An arginine on a surface loop is the most distinctive residue at this site on the head-tail adaptor protein from Alphaproteobacteria. Its positive charge sits among aliphatic and acidic side chains from the same loop and the neighbouring strands. The binder was a nanobody (VHH), numbered here sequentially and not by an antibody scheme. All structures were modelled, and every effect on binding came from computation, not experiment.

Target sequence: MIGNLRNRIELLAASRTVDAGGGAAVGYGVAASMWARVERLPSTTGLAGDRNVRLRRAAASIRRRADLAPGDRFRFDGVDYEIMSIEDDAADRHRVLLIGEEAAP

Starting nanobody: EVQLVESGGGLVQPGGSLRLSCAASDYIFRSYVMGWYRQAPGKGREFVAAINIIGDTEYADSVKGRFTISRDNSKNTVYLQMNSLRAEDTAVYYCAARRGLSREFPYWGQGTQVTVSS

The two are predicted to dock like this:
Amino acid sequence: MIGNLRNRIELLAASRTVDAGGGAAVGYGVAASMWARVERLPSTTGLAGDRNVRLRRAAASIRRRADLAPGDRFRFDGVDYEIMSIEDDAADRHRVLLIGEEAAP
Amino acid sequence: EVQLVESGGGLVQPGGSLRLSCAASDYIFRSYVMGWYRQAPGKGREFVAAINIIGDTEYADSVKGRFTISRDNSKNTVYLQMNSLRAEDTAVYYCAARRGLSREFPYWGQGTQVTVSS
């Protein structure tokens, strides 16, 4: 209970630029830092080419805010997670739950 | 392809009401923060209201208590109910889809005119 807000996370914003070949490049930079309750979830299987790889998953509970969308990222303990969904936190109506999967490099 | 389709603008007397609608494709509606922006003659475009995919809302101070943004997930449509309209609400109103934290606006509607006068 007391440790529920011990974790620091960073929210990451995408930025899109035109590269030298005329295509679009996507990078991620830190937009905010905050306390969160983070729970590691069972990993899932993804693909790197034709190989199966394990992707880490995490749920981060943060204070409610209206400016996040799927595709934003959060960083926790050195790992970047893509936000797959945003849900109400059933334990606290003032918080939202960010469901993340490890972002591909 | 049609991405954002606005409707509901028009001429209304001071104190009156209008409801604007914005229909979006399913992908846009589920992936972006939907919102309304307006531009009065000779001014820059200003934020009016936004609603995220789980229904949390944000309003400009100038419209709080008079305007309500809402969403209907079965119709992929966002509404702006505008009550107690004033002359200063006269503007072209734009529906937009905004990315999350990057605050980029990849999709805009063409705009609908709202005119508040006698």

In the starting model, the nanobody's CDR2 met that arginine, Arg64, through a salt bridge from Asp56, while Asn52, Ile53 and Ile54 rested on the target's Ala66, Pro70 and Ile86 respectively. From CDR3, Leu101 lay against the target's Leu11, Ala13, Leu68 and Asp72, and Arg99 and Glu104 were beside its Arg16. All replacements below were made in the nanobody.

The first mutant, S31N+L101V, was predicted to bind better than the start and became the best design so far. Position 31 in CDR1 only grazed the target either way. The shorter Val101 lost the target's Leu68 but kept Leu11, Ala13 and Asp72, and added a main-chain hydrogen bond with Asp67. Elsewhere, the binder's Asn52 gained a hydrogen bond to the backbone of target Arg65, Val33 reached Asp67 and Ile54 reached Asp88. A small reseating of the loops may explain the gain, though neither replacement was tested alone.

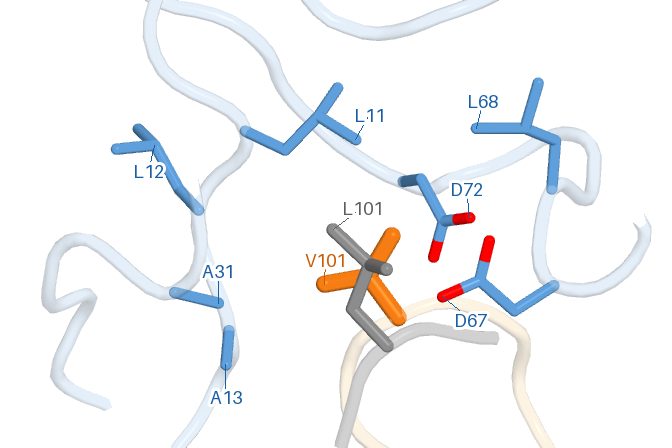
L101V near target Leu11, Ala13, Asp67, Leu68 and Asp72, with the old side chain gray, the new one orange and target residues blue. In every panel, a dashed line is a polar contact in that particular model; only those that persist from model to model count as bonds in the text.

I53V+I54V was expected to enhance affinity further and was carried forward. Each CDR2 side chain lost a carbon but stayed branched and hydrophobic. Val53 kept the target's Pro70 and added Ile86, while Val54 held Ile86 and Glu87 and gave up Asp88. The smaller pair may have fitted more neatly around Ile86, with less nonpolar surface against an acidic residue.

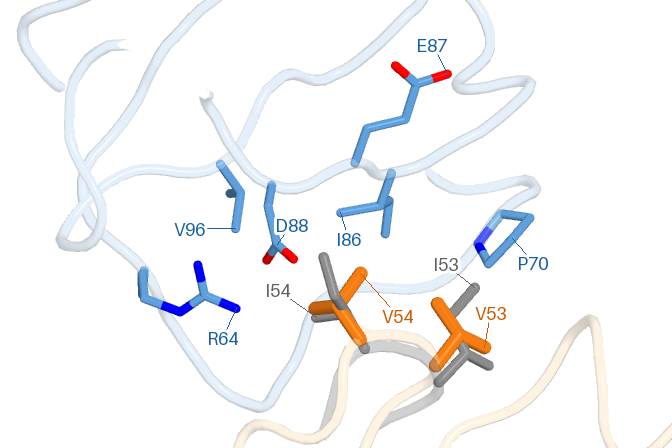
I53V and I54V with target Pro70, Ile86, Glu87 and Asp88.

Predicted binding was much weaker for E58L+V101R, which was discarded. No reliable complex emerged, so only the old contacts offered clues. The binder's Glu58 had been peripheral, whereas Val101 had sat against the target's Leu11 and Ala13. A long, charged arginine probably suited that nonpolar patch poorly, even with acidic residues nearby.

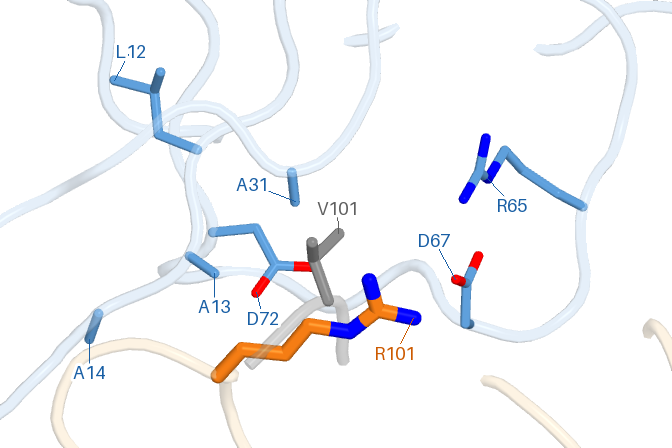
V101R laid onto the earlier design's pose, near target Ala13, Asp67 and Asp72.

V33K+D56Y+V101W was also predicted to bind far worse, and its placement on the target was uncertain. Tyrosine could not reproduce the salt bridge from binder Asp56 to target Arg64. Lysine and tryptophan also added considerable bulk where valines had sufficed. Any of these could have been responsible.

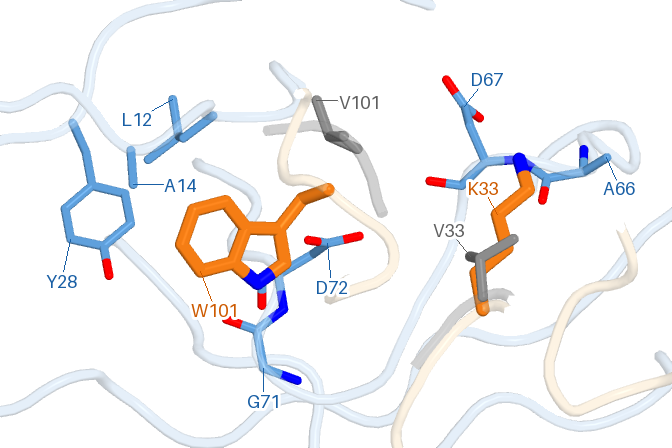
V101W and V33K laid onto the earlier design's pose, near target Ala14, Ala66, Asp67 and Asp72.

With V33G+T57H, affinity was expected to fall sharply. The binder's Val33 had only brushed the target loop from Ala66 to Ala69, and Thr57 had scarcely reached Ala66, so the old contacts did not explain the loss of a dependable pose. Glycine may have left a gap or loosened CDR1.

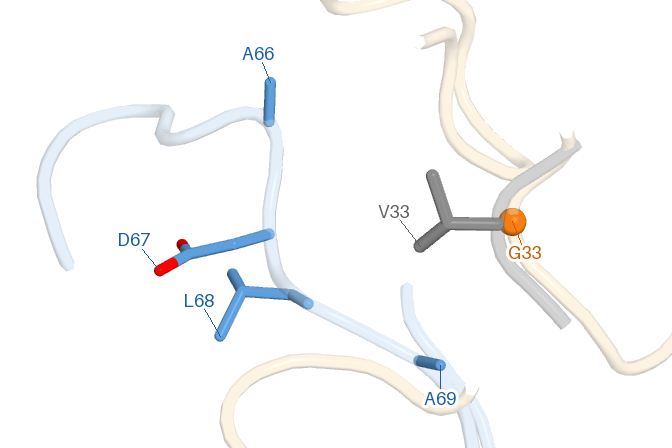
V33G beside target Ala66, Asp67, Leu68 and Ala69.

The mutant D56Q+S102L+E104K was predicted to bind much worse and gave no trustworthy arrangement. Glutamine removed the charge that had paired with the target's Arg64. In CDR3, leucine lacked the hydroxyl of Ser102, which had hydrogen-bonded to the backbone of target Ala14, and lysine reversed a charge at the rim. The lost salt bridge was one plausible cause among these.

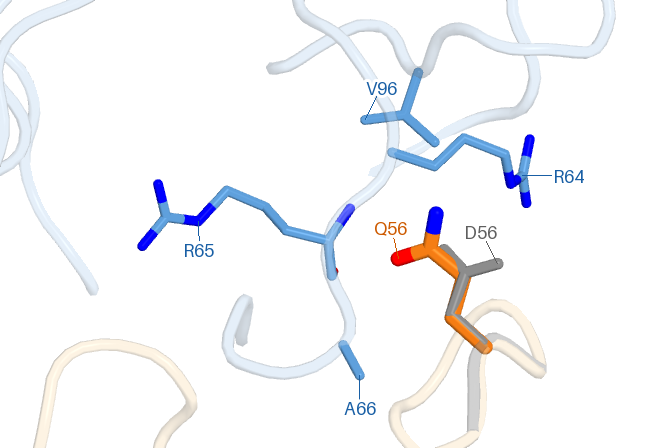
D56Q laid onto the earlier design's pose, beside target Arg64, Arg65 and Ala66.

For V33I+V101L+P106K, predicted binding was stronger, and this became the best design so far. Ile33 pressed against the target's Asp67 and Ala69, which valine had only skimmed. The restored Leu101 regained Leu68, although the main-chain bond with Asp67 disappeared, as did the bond from binder Ser102 to target Ala14. Position 106 made no lasting contact before or after. Fuller packing against the target loop probably outweighed the lost hydrogen bonds. Because position 101 had now changed in both directions within improved mutants, neither leucine nor valine was established as superior.

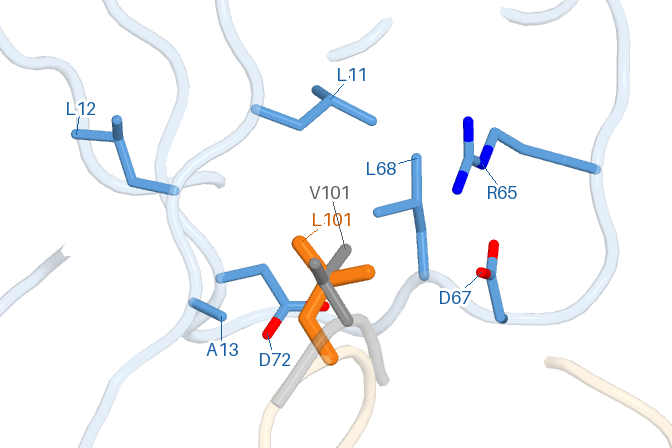
V101L among target Leu11, Ala13, Asp67, Leu68 and Asp72.

I33M+V54Y+L101M was expected to reduce affinity greatly, leaving the best design so far unchanged. The complex could not be modelled with confidence. Flexible methionines replaced the branched side chains that had fitted against the target's Ala69 and Leu68, and a large ring replaced the valine on Ile86. The result suggested that shape mattered here as well as hydrophobicity.

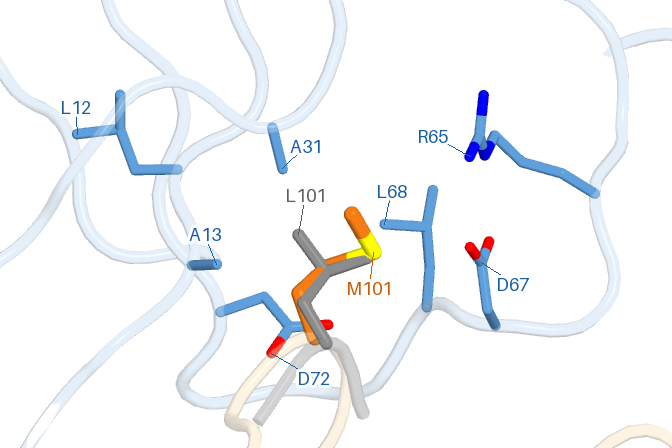
L101M near target Ala13, Asp67, Leu68 and Asp72.

Predicted binding dropped steeply with N52T+D56L, and no convincing pose remained. Both CDR2 residues had made polar contacts, Asn52 with the backbone of target Arg65 and Asp56 with Arg64. Threonine may have been too short for the first, and leucine offered no charge for the second.

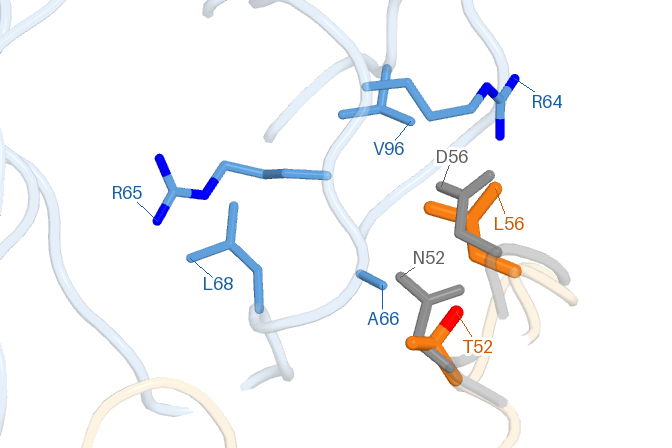
D56L and N52T beside target Arg64, Arg65 and Ala66.

R30S+V54P left predicted binding about the same and was not adopted. Position 30 stayed marginal. Pro54 kept the target's Ile86, lost Glu87 and formed a backbone hydrogen bond to Arg64. The binder's Val53 lost its packing on Pro70 and Ile86, and Ser102 slipped off Ala14, while Asp56 reached target Arg65 and Glu104 formed a salt bridge with target Arg16. Gains and losses apparently balanced.

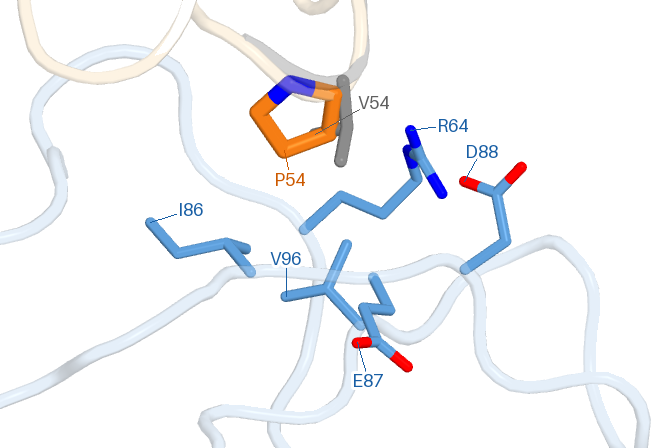
V54P with target Arg64, Ile86 and Glu87.

The pair N52H+D56Q was predicted to bind far worse. Without a credible model of the complex, the explanation rested on what had been removed: the bond to the target's Arg65 backbone and the salt bridge to Arg64. Both new side chains could still form hydrogen bonds, but both were larger and glutamine was neutral, so polarity alone seemed insufficient.

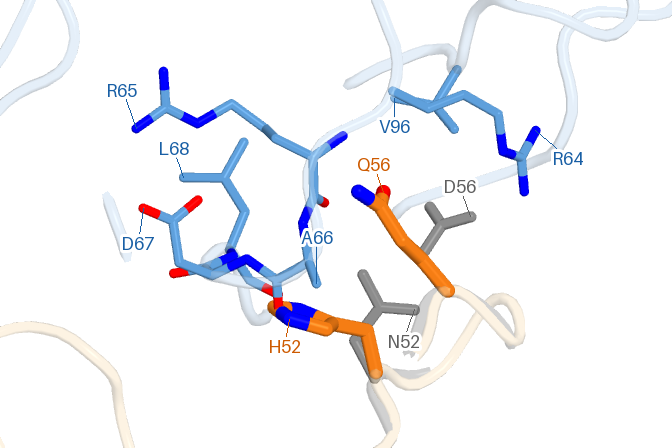
N52H and D56Q laid onto the earlier design's pose, near target Arg64, Arg65 and Ala66.

A large reduction in affinity was expected from N52L+V54P+D56S, whose binding mode was unresolved. Proline at 54 had been tolerated alongside R30S, which pointed toward the other replacements. Leucine's side chain could not hydrogen-bond to the target's Arg65 backbone, and serine was short and uncharged opposite Arg64.

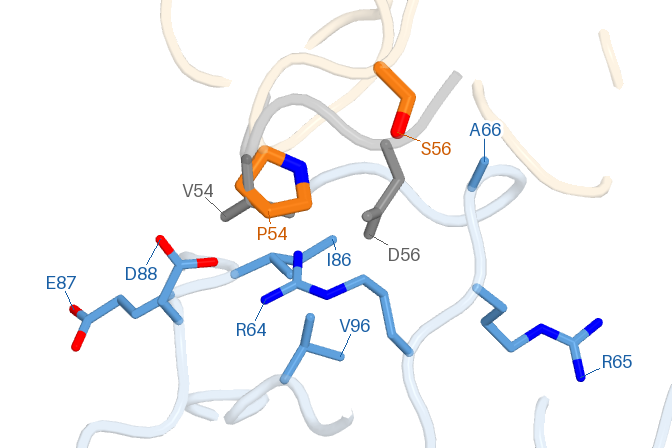
V54P and D56S near target Arg64, Ala66, Ile86 and Glu87.

For I33Y+D56N+L101F, predicted binding was far weaker, again without a well-defined complex. Asparagine preserved the shape of binder Asp56 but not its charge. This was no clean test of the salt bridge, however, because aromatic rings also replaced Ile33 and Leu101 and may have crowded the target loop around Asp67 and Leu68.

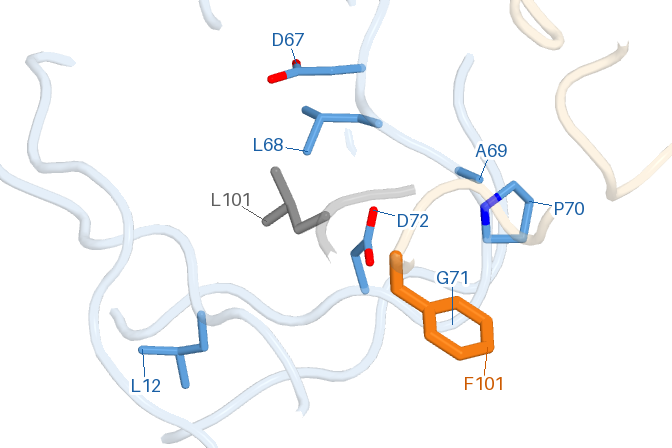
L101F laid onto the earlier design's pose, near target Asp67, Leu68, Pro70 and Asp72.

R30L+I33K was predicted to bind much worse and could not be placed reliably. The binder's Arg30 had hardly met the target's Pro70 and had been replaced before without evident cost, making position 33 the likelier cause. Lysine might have been expected to pair with target Asp67, but it gave up the compact isoleucine surface that had covered Asp67 and Ala69.

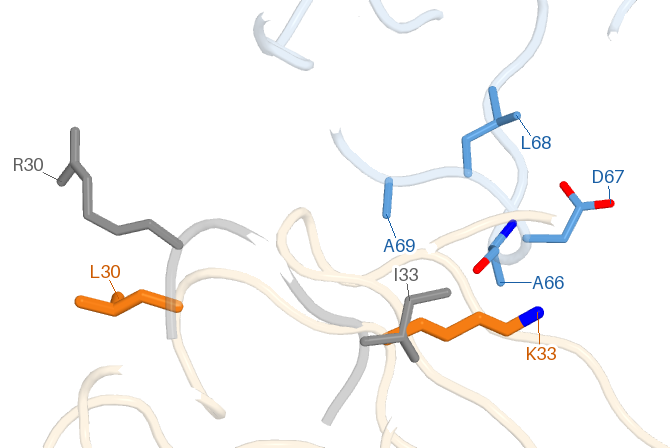
I33K and R30L, with target Ala66, Asp67, Leu68 and Ala69.

The combination I33D+N52M+L101H was expected to reduce affinity severely, and the model did not settle on a pose. Aspartate put a negative charge where the binder had touched the target's Asp67. Methionine removed the amide that had bonded to the Arg65 backbone, and histidine brought a polar ring to the patch formed by Leu11, Ala13 and Leu68. Each was a plausible mismatch.

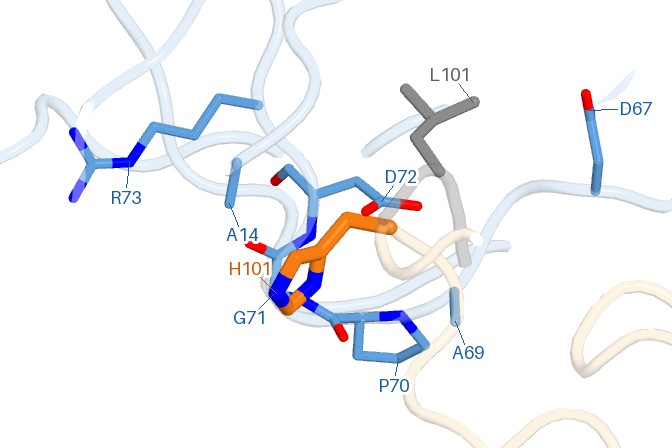
L101H laid onto the earlier design's pose, near target Ala14, Asp67 and Asp72.

G100Y+L101Q gave much weaker predicted binding and an uncertain complex. The binder's Gly100 had lain just off the target's Asp67, Leu68, Ala69 and Asp72, probably with little room for a ring. Glutamine also replaced the hydrophobic packing surface of Leu101 with a polar tip.

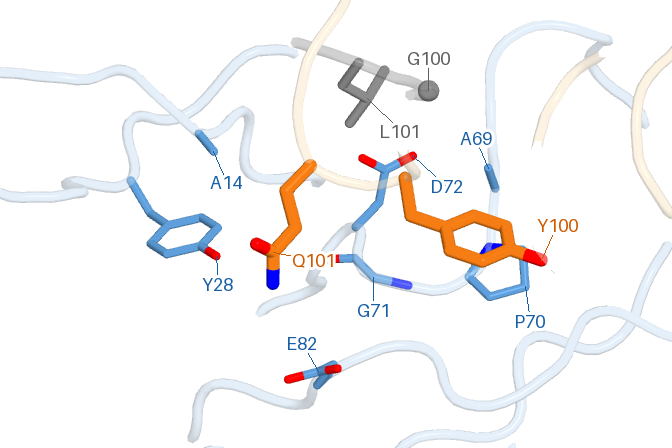
L101Q and G100Y laid onto the earlier design's pose, near target Ala69, Pro70, Gly71 and Asp72.

D56T+T57I+G100S was predicted to bind far worse, although its contacts could still be read. Thr56 exchanged the salt bridge to target Arg64 for a hydrogen bond, and Ile57 remained peripheral. Ser100 gained hydrogen bonds to the target's Asp72 and Asp67 backbone, and binder Asn52 gained one to the Leu68 backbone, but Ile33 lost Ala69. The new bonds evidently did not compensate, perhaps because the charge pair was worth more or because serine disturbed the fit of CDR3.

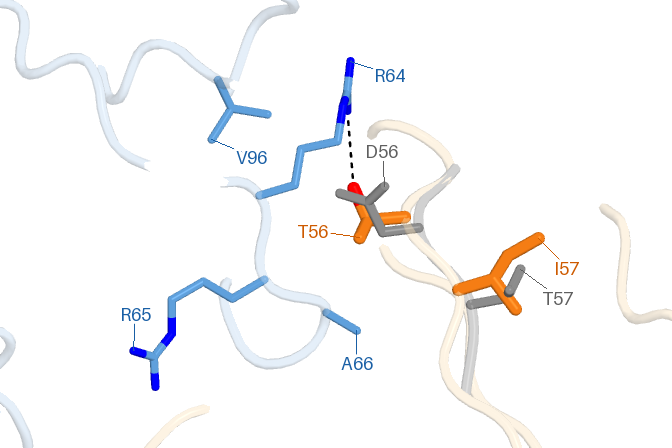
D56T and T57I beside target Arg64, Arg65 and Ala66.

With N31Y+V53W, a large loss of affinity was predicted. Tyr31 gained packing on the target's Pro70, but Trp53 left Pro70 and only skimmed Ile86, both of which valine had packed against. The binder's Asn52 also lost Ala66, and Ser102 lost Ala14. The larger rings may have propped the nanobody away from the surface.

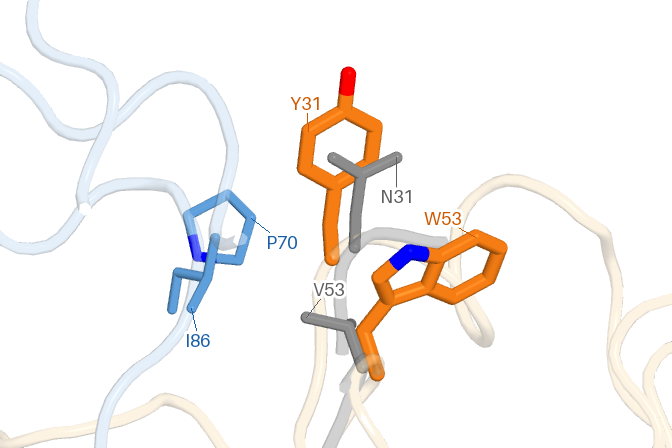
N31Y and V53W with target Pro70 and Ile86.

I33L+G100S was expected to reduce affinity greatly and yielded no dependable pose. Leucine moved the branch point of the side chain that had rested on the target's Asp67 and Ala69, while serine added bulk beside the same loop. Every mutant that replaced binder Gly100 was predicted to bind far worse, suggesting a need for its small size or backbone freedom, though it was never replaced alone.

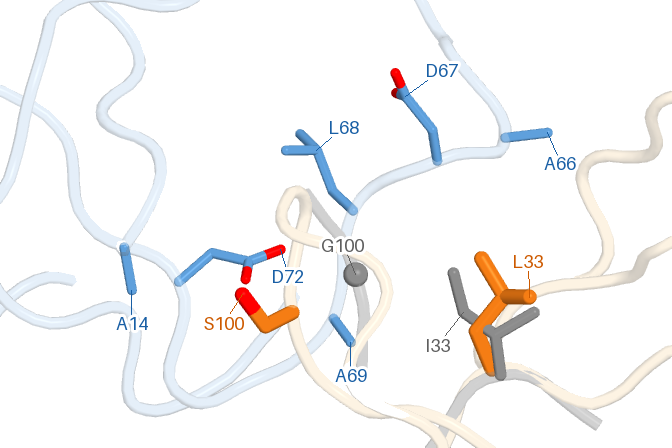
I33L and G100S near target Asp67, Leu68, Ala69 and Asp72.

The best design overall was the one reached with V33I+V101L+P106K. It differed from the start by S31N+V33I+I53V+I54V+P106K, with Leu101 back in place. It was predicted to bind far better than the starting nanobody, and its interface was modelled with confidence.

Final nanobody: EVQLVESGGGLVQPGGSLRLSCAASDYIFRNYIMGWYRQAPGKGREFVAAINVVGDTEYADSVKGRFTISRDNSKNTVYLQMNSLRAEDTAVYYCAARRGLSREFKYWGQGTQVTVSS

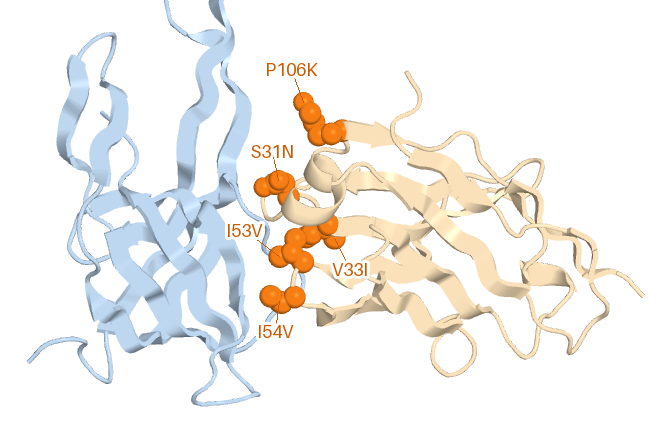
The whole final complex, with the target pale blue, the binder pale orange and side chains that differ from the start as orange spheres.

For this target, the predictions favored compact, branched hydrophobic side chains on the binder: isoleucine at 33 against the target's Asp67 and Ala69, valines at 53 and 54 across Pro70, Ile86 and Glu87, and leucine or valine at 101 on the Leu11 and Ala13 patch, with a backbone hydrogen bond to Asp72. They also favored keeping binder Asp56 paired with target Arg64, Asn52 bonded to the Arg65 backbone, Gly100 beside the loop and Ser102 against Ala14. Binder positions 30 and 106 contributed little direct contact, and proline appeared tolerable at 54.

The predictions argued against aromatic rings at 33, 53, 54, 100 and 101, charged or long flexible side chains at 33 and 101, and neutral residues at 56. Since every mutant combined several replacements, these preferences are inferences from recurring patterns, best supported at binder positions 33, 52, 56 and 101, which were varied most often.